Target, a COQ10 START domain-containing coenzyme Q-binding protein from Saccharomycetales: MLRTAGRVRSLHLGNVFKQSEQSYTLSKKFDHPQSLVYQLISEVDKYHEFIPYCTDSFVRARDENSQPTTAGLRVGFREFEEEFTCDLQCKKPELVVAKSITHSLFKSLLTEWTVHSLGNEHCKAVLRLEYEFKNELYNQMSSFFATKVANLMFRAFEKRAYELAHSSSENK

Starting design, a 64-residue minibinder: FEIFAAAANPIVEKHQRKLQRLIDAGEATEANIKKLLEDLKKDLQKFLDKALRIIDGEITPDEQ

Predicted complex (target, then binder):
Amino acid sequence: MLRTAGRVRSLHLGNVFKQSEQSYTLSKKFDHPQSLVYQLISEVDKYHEFIPYCTDSFVRARDENSQPTTAGLRVGFREFEEEFTCDLQCKKPELVVAKSITHSLFKSLLTEWTVHSLGNEHCKAVLRLEYEFKNELYNQMSSFFATKVANLMFRAFEKRAYELAHSSSENK
Amino acid sequence: FEIFAAAANPIVEKHQRKLQRLIDAGEATEANIKKLLEDLKKDLQKFLDKALRIIDGEITPDEQ
Repeated sequence: MLRTAGRVRSLHLGNVFKQSEQSYTLSKKFDHPQSLVYQLISEVDKYHEFIPYCTDSFVRARDENSQPTTAGLRVGFREFEEEFTCDLQCKKPELVVAKSITHSLFKSLLTEWTVHSLGNEHCKAVLRLEYEFKNELYNQMSSFFATKVANLMFRAFEKRAYELAHSSSENK
Repeated sequence: FEIFAAAANPIVEKHQRKLQRLIDAGEATEANIKKLLEDLKKDLQKFLDKALRIIDGEITPDEQ
């Protein structure tokens, strides 16, 4: 009878209005420093270079520390394209919180990235998703979809981190 | 996360319209809904599998 609670407990928690709201926490350890992984997560204007289906990405506003506070993302699937805006709050090098401004897809969406240093050249990124889709079919697919997408994001960041470490020839 | 959800939205909306037609016709049986969900999951899986191949460098969105 050990702890089996490791990830999601939407059923366990509130029970009040527990229907469509989804909460997921996923994490991955990286063999890269906290600063690099934070950089990849926070540089939203570079997402179109390595995130599938992102056809354009740009920062609309930055704070006093040059961290993004508003970003635009364009996504494309075949001939269907959509653009949306995100508000961000960043605390370099450990926190990126994004909230979607456009509600075409979500009743609510909060994305929280936390990056924890684990020592030299290692860190742990934690992705916390709290959301509710407007579309009930998406909510039915939510656990399947969210888990797969989170793992795709982790893999994309890991591959990008490796590429940057080799091409920049910085201390790594 | 938002990018993948937004890009997949046309797939989900297509199946939502199919579900609405079933409801409007009084044919939203458990069997019909289950079939629709299986088809939706299959389409979403293809979409996600393509994304993985793009990340792994097996294909690119711009080239063959």

The site was largely hydrophobic, lined by the target's strands, loops and helices. The binder had two helices. Its N-terminal residues lay among target side chains such as Tyr53, Val75, Leu109, Tyr131 and Val149, while its second helix ran along the target's helical stretch from Leu137 to Lys159. All structures and binding changes described here are computational predictions, not experimental observations.

The first variant, Val12→Ala in the binder's first helix, left predicted binding about the same. Valine had touched target Asn135 and Tyr138, whereas alanine reached only Tyr138, so the Asn135 contact seemed to matter little. The starting design remained the current lead.

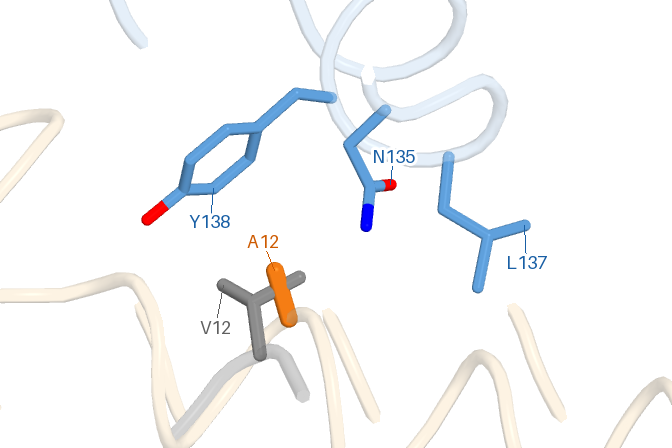
Val12→Ala near target Asn135, Leu137 and Tyr138; in all close-ups the old side chain is gray, the new one orange and the target blue. In every panel, a dashed line is a polar contact in that particular model; some don't hold up in repeat predictions, and the text doesn't count them.

Phe4→Tyr was predicted to diminish binding. Both rings lay against target Ile51, Pro52, Tyr53, Val149, Leu152 and Met153. The added hydroxyl probably gave up water in this nonpolar pocket without finding a hydrogen-bond partner.

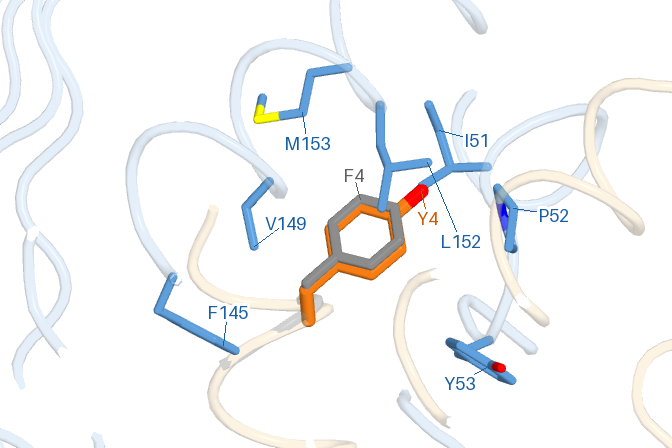
Phe4→Tyr among target Ile51, Pro52, Tyr53, Val149, Leu152 and Met153.

Gln16→Val made no appreciable difference in silico. Valine leaned on target Leu137 as glutamine had, and making that contact more hydrophobic brought no evident gain.

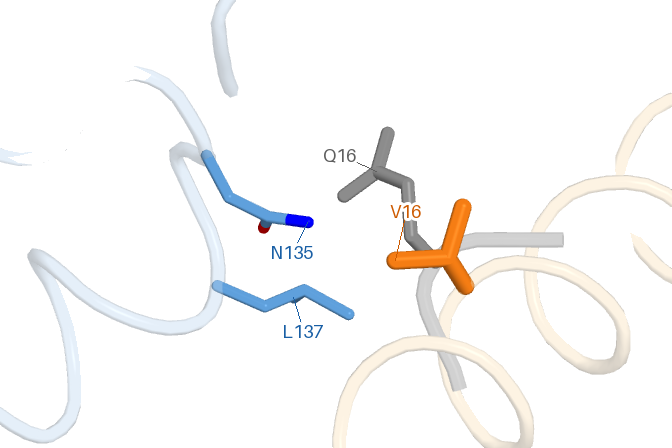
Gln16→Val beside target Asn135 and Leu137.

A variant combining Phe1→Leu and Ile3→Trp underperformed in silico. Phe1 had filled a broad pocket that included target Phe106, Leu109, Leu129, Tyr131, Phe145 and Val149; leucine retained only Leu129. Tryptophan lost Ile3's contacts with target Tyr53, Cys54 and Val75 and reached Pro52, Leu152 and Met153, while binder Phe4 lost target residues 51 to 53. The bulky indole may have displaced its neighbors, but the two mutations' effects could not be separated.

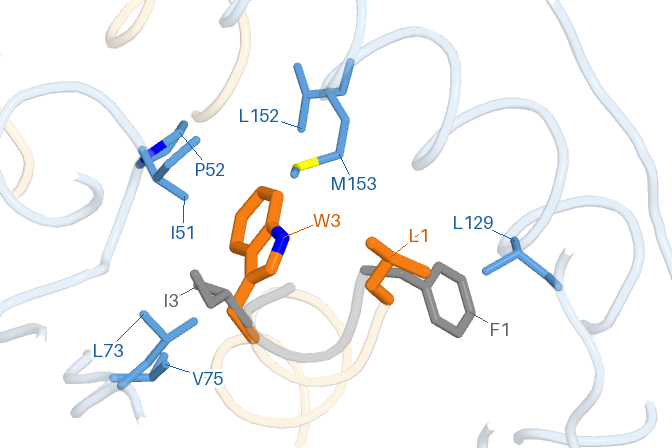
Phe1→Leu and Ile3→Trp with target Ile51, Pro52, Leu73, Leu129, Leu152 and Met153.

Phe1→Met together with Val12→Leu was predicted to boost binding, and this variant became the current lead. Methionine, long and flexible, kept most of the pocket, giving up only target Phe133 and Ala146. Leu12 stayed against target Tyr138 and added a hydrogen bond to it involving the backbone, while binder Gln16 formed one with target Asn135. Either mutation, or both, could have supplied the gain.

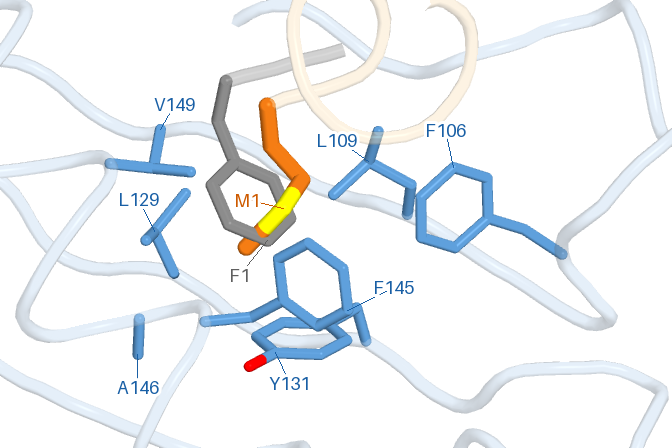
Phe1→Met among target Phe106, Leu109, Leu129, Tyr131, Phe145 and Val149.

With Lys41→Ile, in the second helix, predicted binding held steady. Both side chains rested on target Met141 and Phe144, suggesting that lysine's hydrocarbon stem already provided what this patch could use.

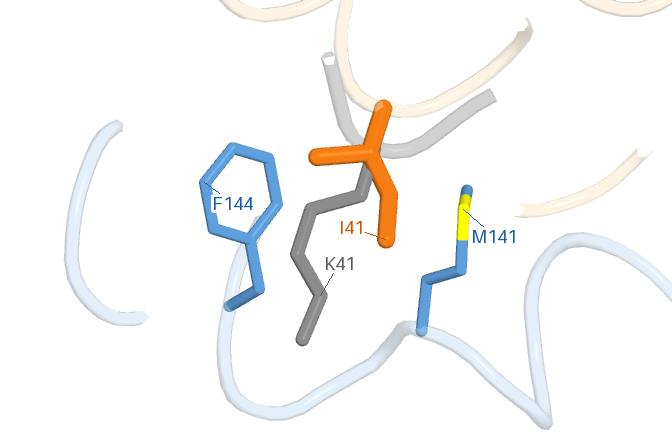
Lys41→Ile beside target Met141 and Phe144.

Ala7→Val underperformed the current lead in silico. Valine kept the contact with target Tyr53 and added Val75. Its branched side chain may have crowded the spot, and it also suits a helix less well than alanine.

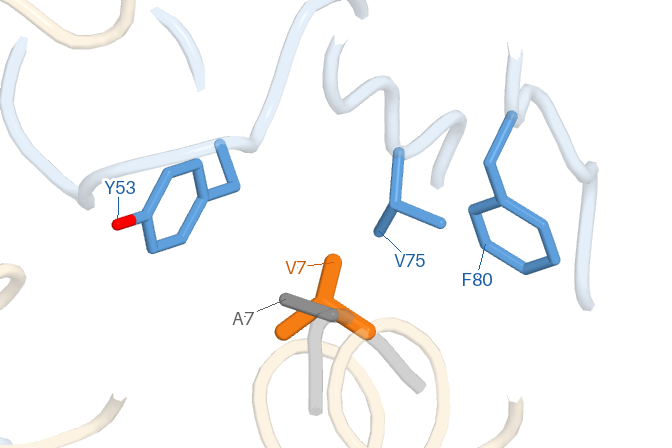
Ala7→Val near target Tyr53, Val75 and Phe80.

Leu44→Gly was roughly neutral for predicted binding. Leucine had covered target Met141, Phe144 and Phe145, whereas glycine only grazed Phe145. Small gains and losses appeared elsewhere, but the contacts did not explain this tolerance.

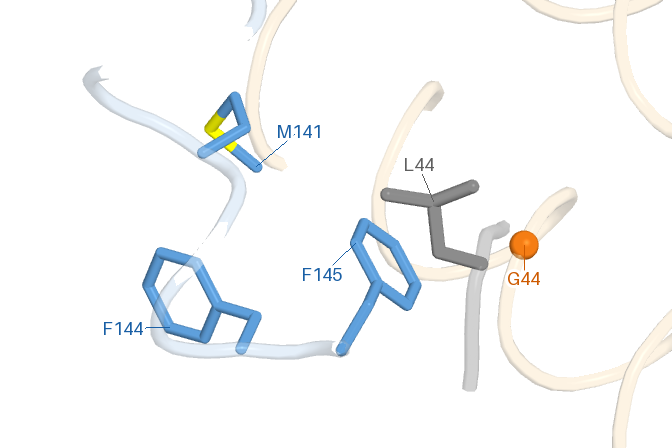
Leu44→Gly beside target Met141, Phe144 and Phe145.

The binder mutation Leu52→Pro also performed on a par with the current lead in silico. Proline preserved the contacts with target Leu152 and Arg155. It usually disrupts helices, and may have been tolerated because it lay toward the end of this one.

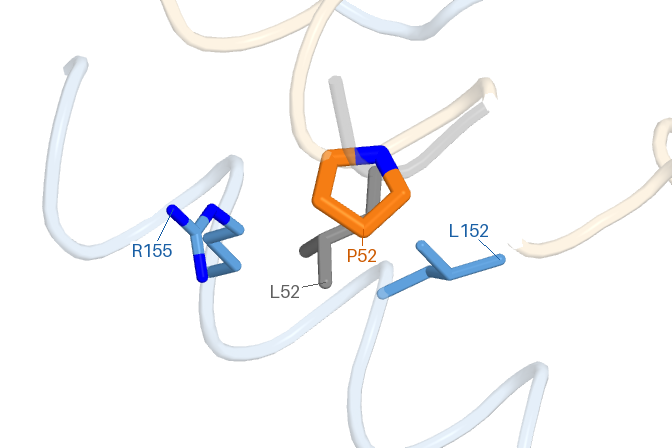
Leu52→Pro beside target Leu152 and Arg155.

Pairing Ala5→Lys with Gln64→Glu did little to predicted binding. Lysine extended alanine's contact with target Phe106 to Leu109 and Tyr131, though placing a charge among these residues may have offset the extra packing. At the binder's C-terminus, glutamate, like glutamine, scarcely reached target Arg78.

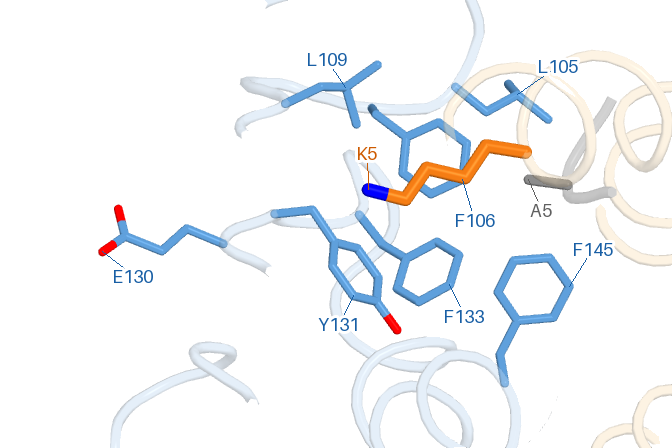
Ala5→Lys near target Leu105, Phe106, Leu109 and Tyr131.

Phe4→Leu was predicted to diminish binding. The smaller side chain held on to target Pro52, Tyr53, Val149 and Leu152 but lost Ile51 and Met153. Taken with the tyrosine result, this suggested a pocket that favored a full-sized, wholly nonpolar ring.

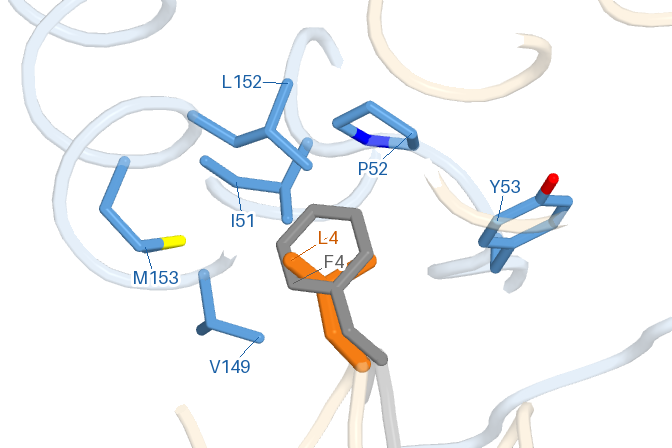
Phe4→Leu among target Ile51, Pro52, Tyr53, Val149, Leu152 and Met153.

The Asn9→Gly variant underperformed in silico. Neither residue did more than brush target Leu105, so direct contact offered little explanation. Glycine's flexibility may instead have loosened the first helix.

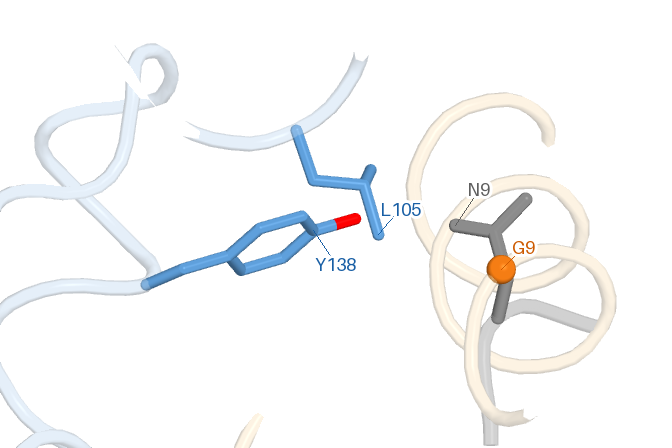
Asn9→Gly near target Leu105 and Tyr138.

Leu52→Gln outperformed the current lead in silico and replaced it. Glutamine touched the same target residues as leucine, Leu152 and Arg155. A polar amide may be more comfortable beside a charged arginine, but the local contacts did not account for the gain. Farther away, binder Glu2 picked up a hydrogen bond to target Thr111.

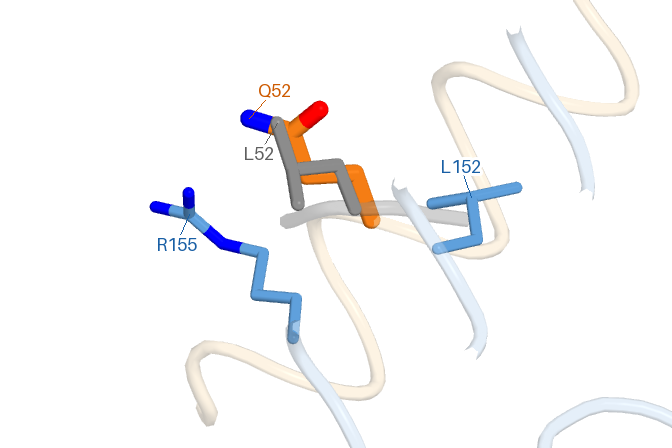
Leu52→Gln beside target Leu152 and Arg155.

Predicted binding was diminished by Ala51→Ser. Alanine's methyl group had nestled against target Pro52, Tyr53 and Leu152. Serine formed a hydrogen bond to Tyr53 but lost the other two contacts, apparently a poor exchange in nonpolar surroundings.

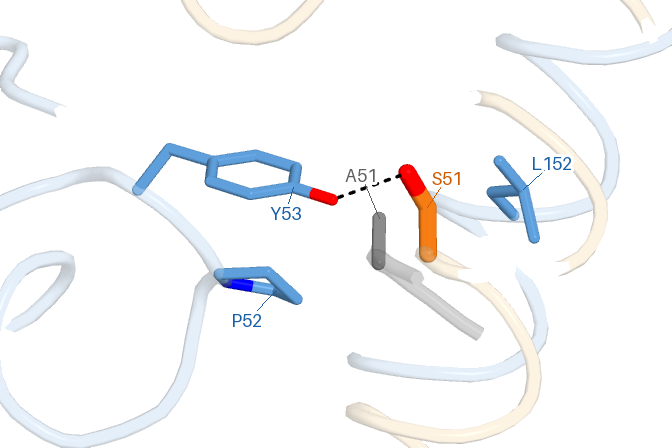
Ala51→Ser near target Pro52, Tyr53 and Leu152.

Leu48→Phe was predicted to boost binding and was carried into the current lead. In the preceding lead, leucine had touched only target Lys148 and Leu152. Phenylalanine kept both and also reached Phe144, Phe145 and Val149. The larger ring probably filled this stretch of the target helix better, helped by its two aromatic neighbors.

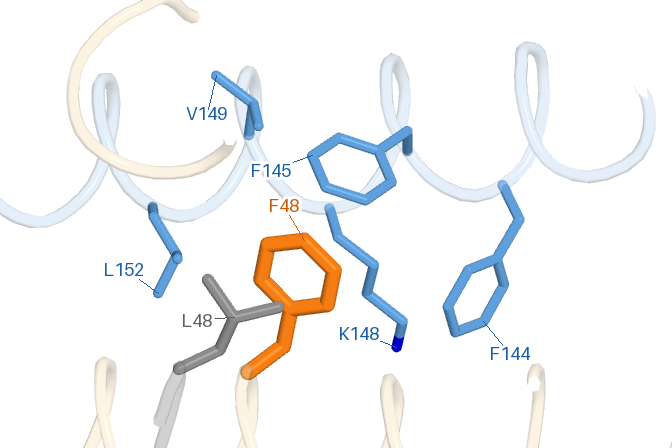
Leu48→Phe among target Phe144, Phe145, Lys148, Val149 and Leu152.

Asn9→Pro underperformed in silico. Proline touched target Leu105, as asparagine now did, and added Phe80, but binder Glu2 lost its contacts with target His103 and binder Phe4 lost target Ile51. Since glycine had also fared worse here, the position seemed to need a residue compatible with a regular helix.

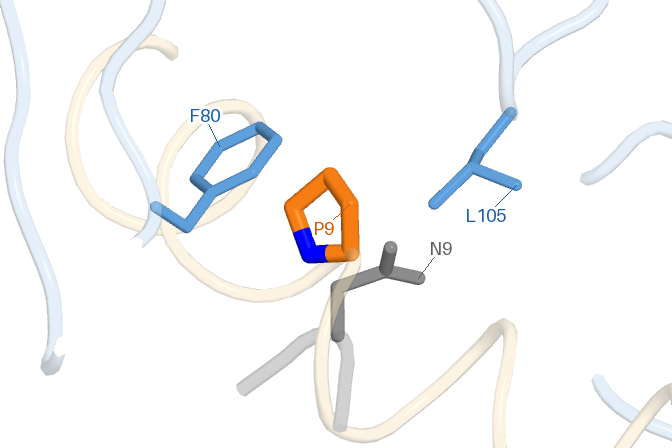
Asn9→Pro near target Phe80 and Leu105.

Together, Ala8→Leu and Lys41→Gln were predicted to diminish binding. Leucine pressed against target Phe145, which alanine had hardly reached, and binder Ala5 lost its own contact with that ring. Glutamine kept lysine's contacts with target Met141 and Phe144. Crowding at position 8 was plausible, but neither mutation was tested alone.

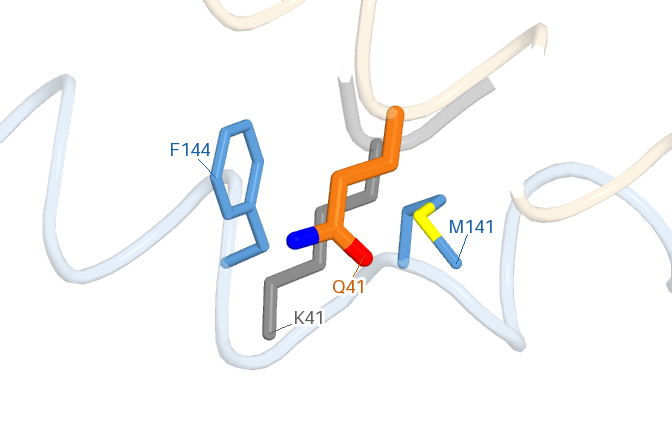
Lys41→Gln beside target Met141 and Phe144.

His15→Tyr produced no clear change in predicted binding. Both rings lay at the fringe of the interface, only skimming target Leu137, and the mutation was not kept.

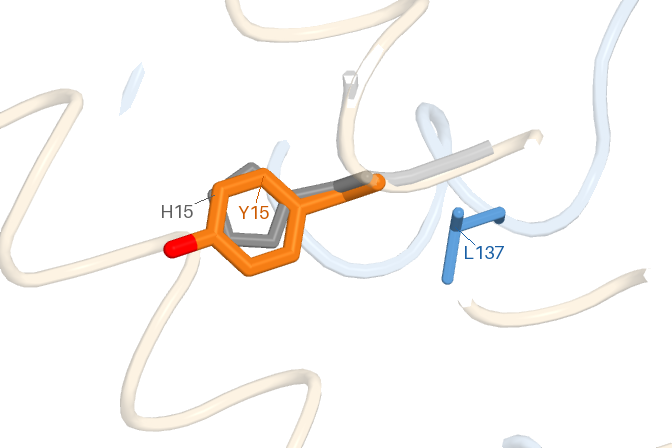
His15→Tyr near target Leu137.

The best design overall carried Phe1→Met, Val12→Leu, Leu48→Phe and Leu52→Gln. It far outperformed the starting design in silico, and its interface was predicted with confidence.

Final design: MEIFAAAANPILEKHQRKLQRLIDAGEATEANIKKLLEDLKKDLQKFFDKAQRIIDGEITPDEQ

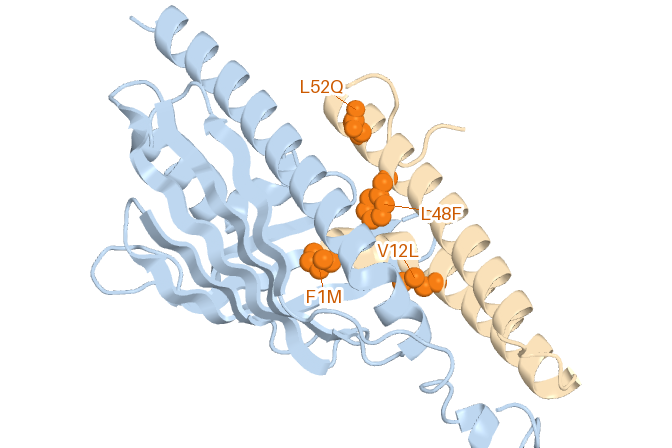
The whole final complex, with the target pale blue, the binder pale orange and the side chains that differ from the start as orange spheres.

The predictions favored a binder that filled the target's hydrophobic pockets with closely matched side chains. At the binder's N-terminus, this meant a long nonpolar residue at position 1 reaching target Phe106, Leu109 and Tyr131, isoleucine at 3 against target Tyr53 and Val75, and phenylalanine at 4 between target Pro52 and Met153. Methionine at 1 was favored in company with leucine at 12, against target Tyr138. On the second helix, the predictions favored phenylalanine at 48 across target Phe144, Phe145 and Val149, and glutamine at 52 beside target Arg155, which also formed a salt bridge with binder Asp56. Positions 7 and 51 did better with alanine than with the replacements tried, while 15, 16, 41 and 44 each tolerated a substitution.

The predictions argued against hydroxyl groups at 4 and 51, a smaller side chain at 4, branching at 7, and glycine or proline at 9. Extra bulk at 3 and 8 was suspect too, although it was tested only alongside other mutations.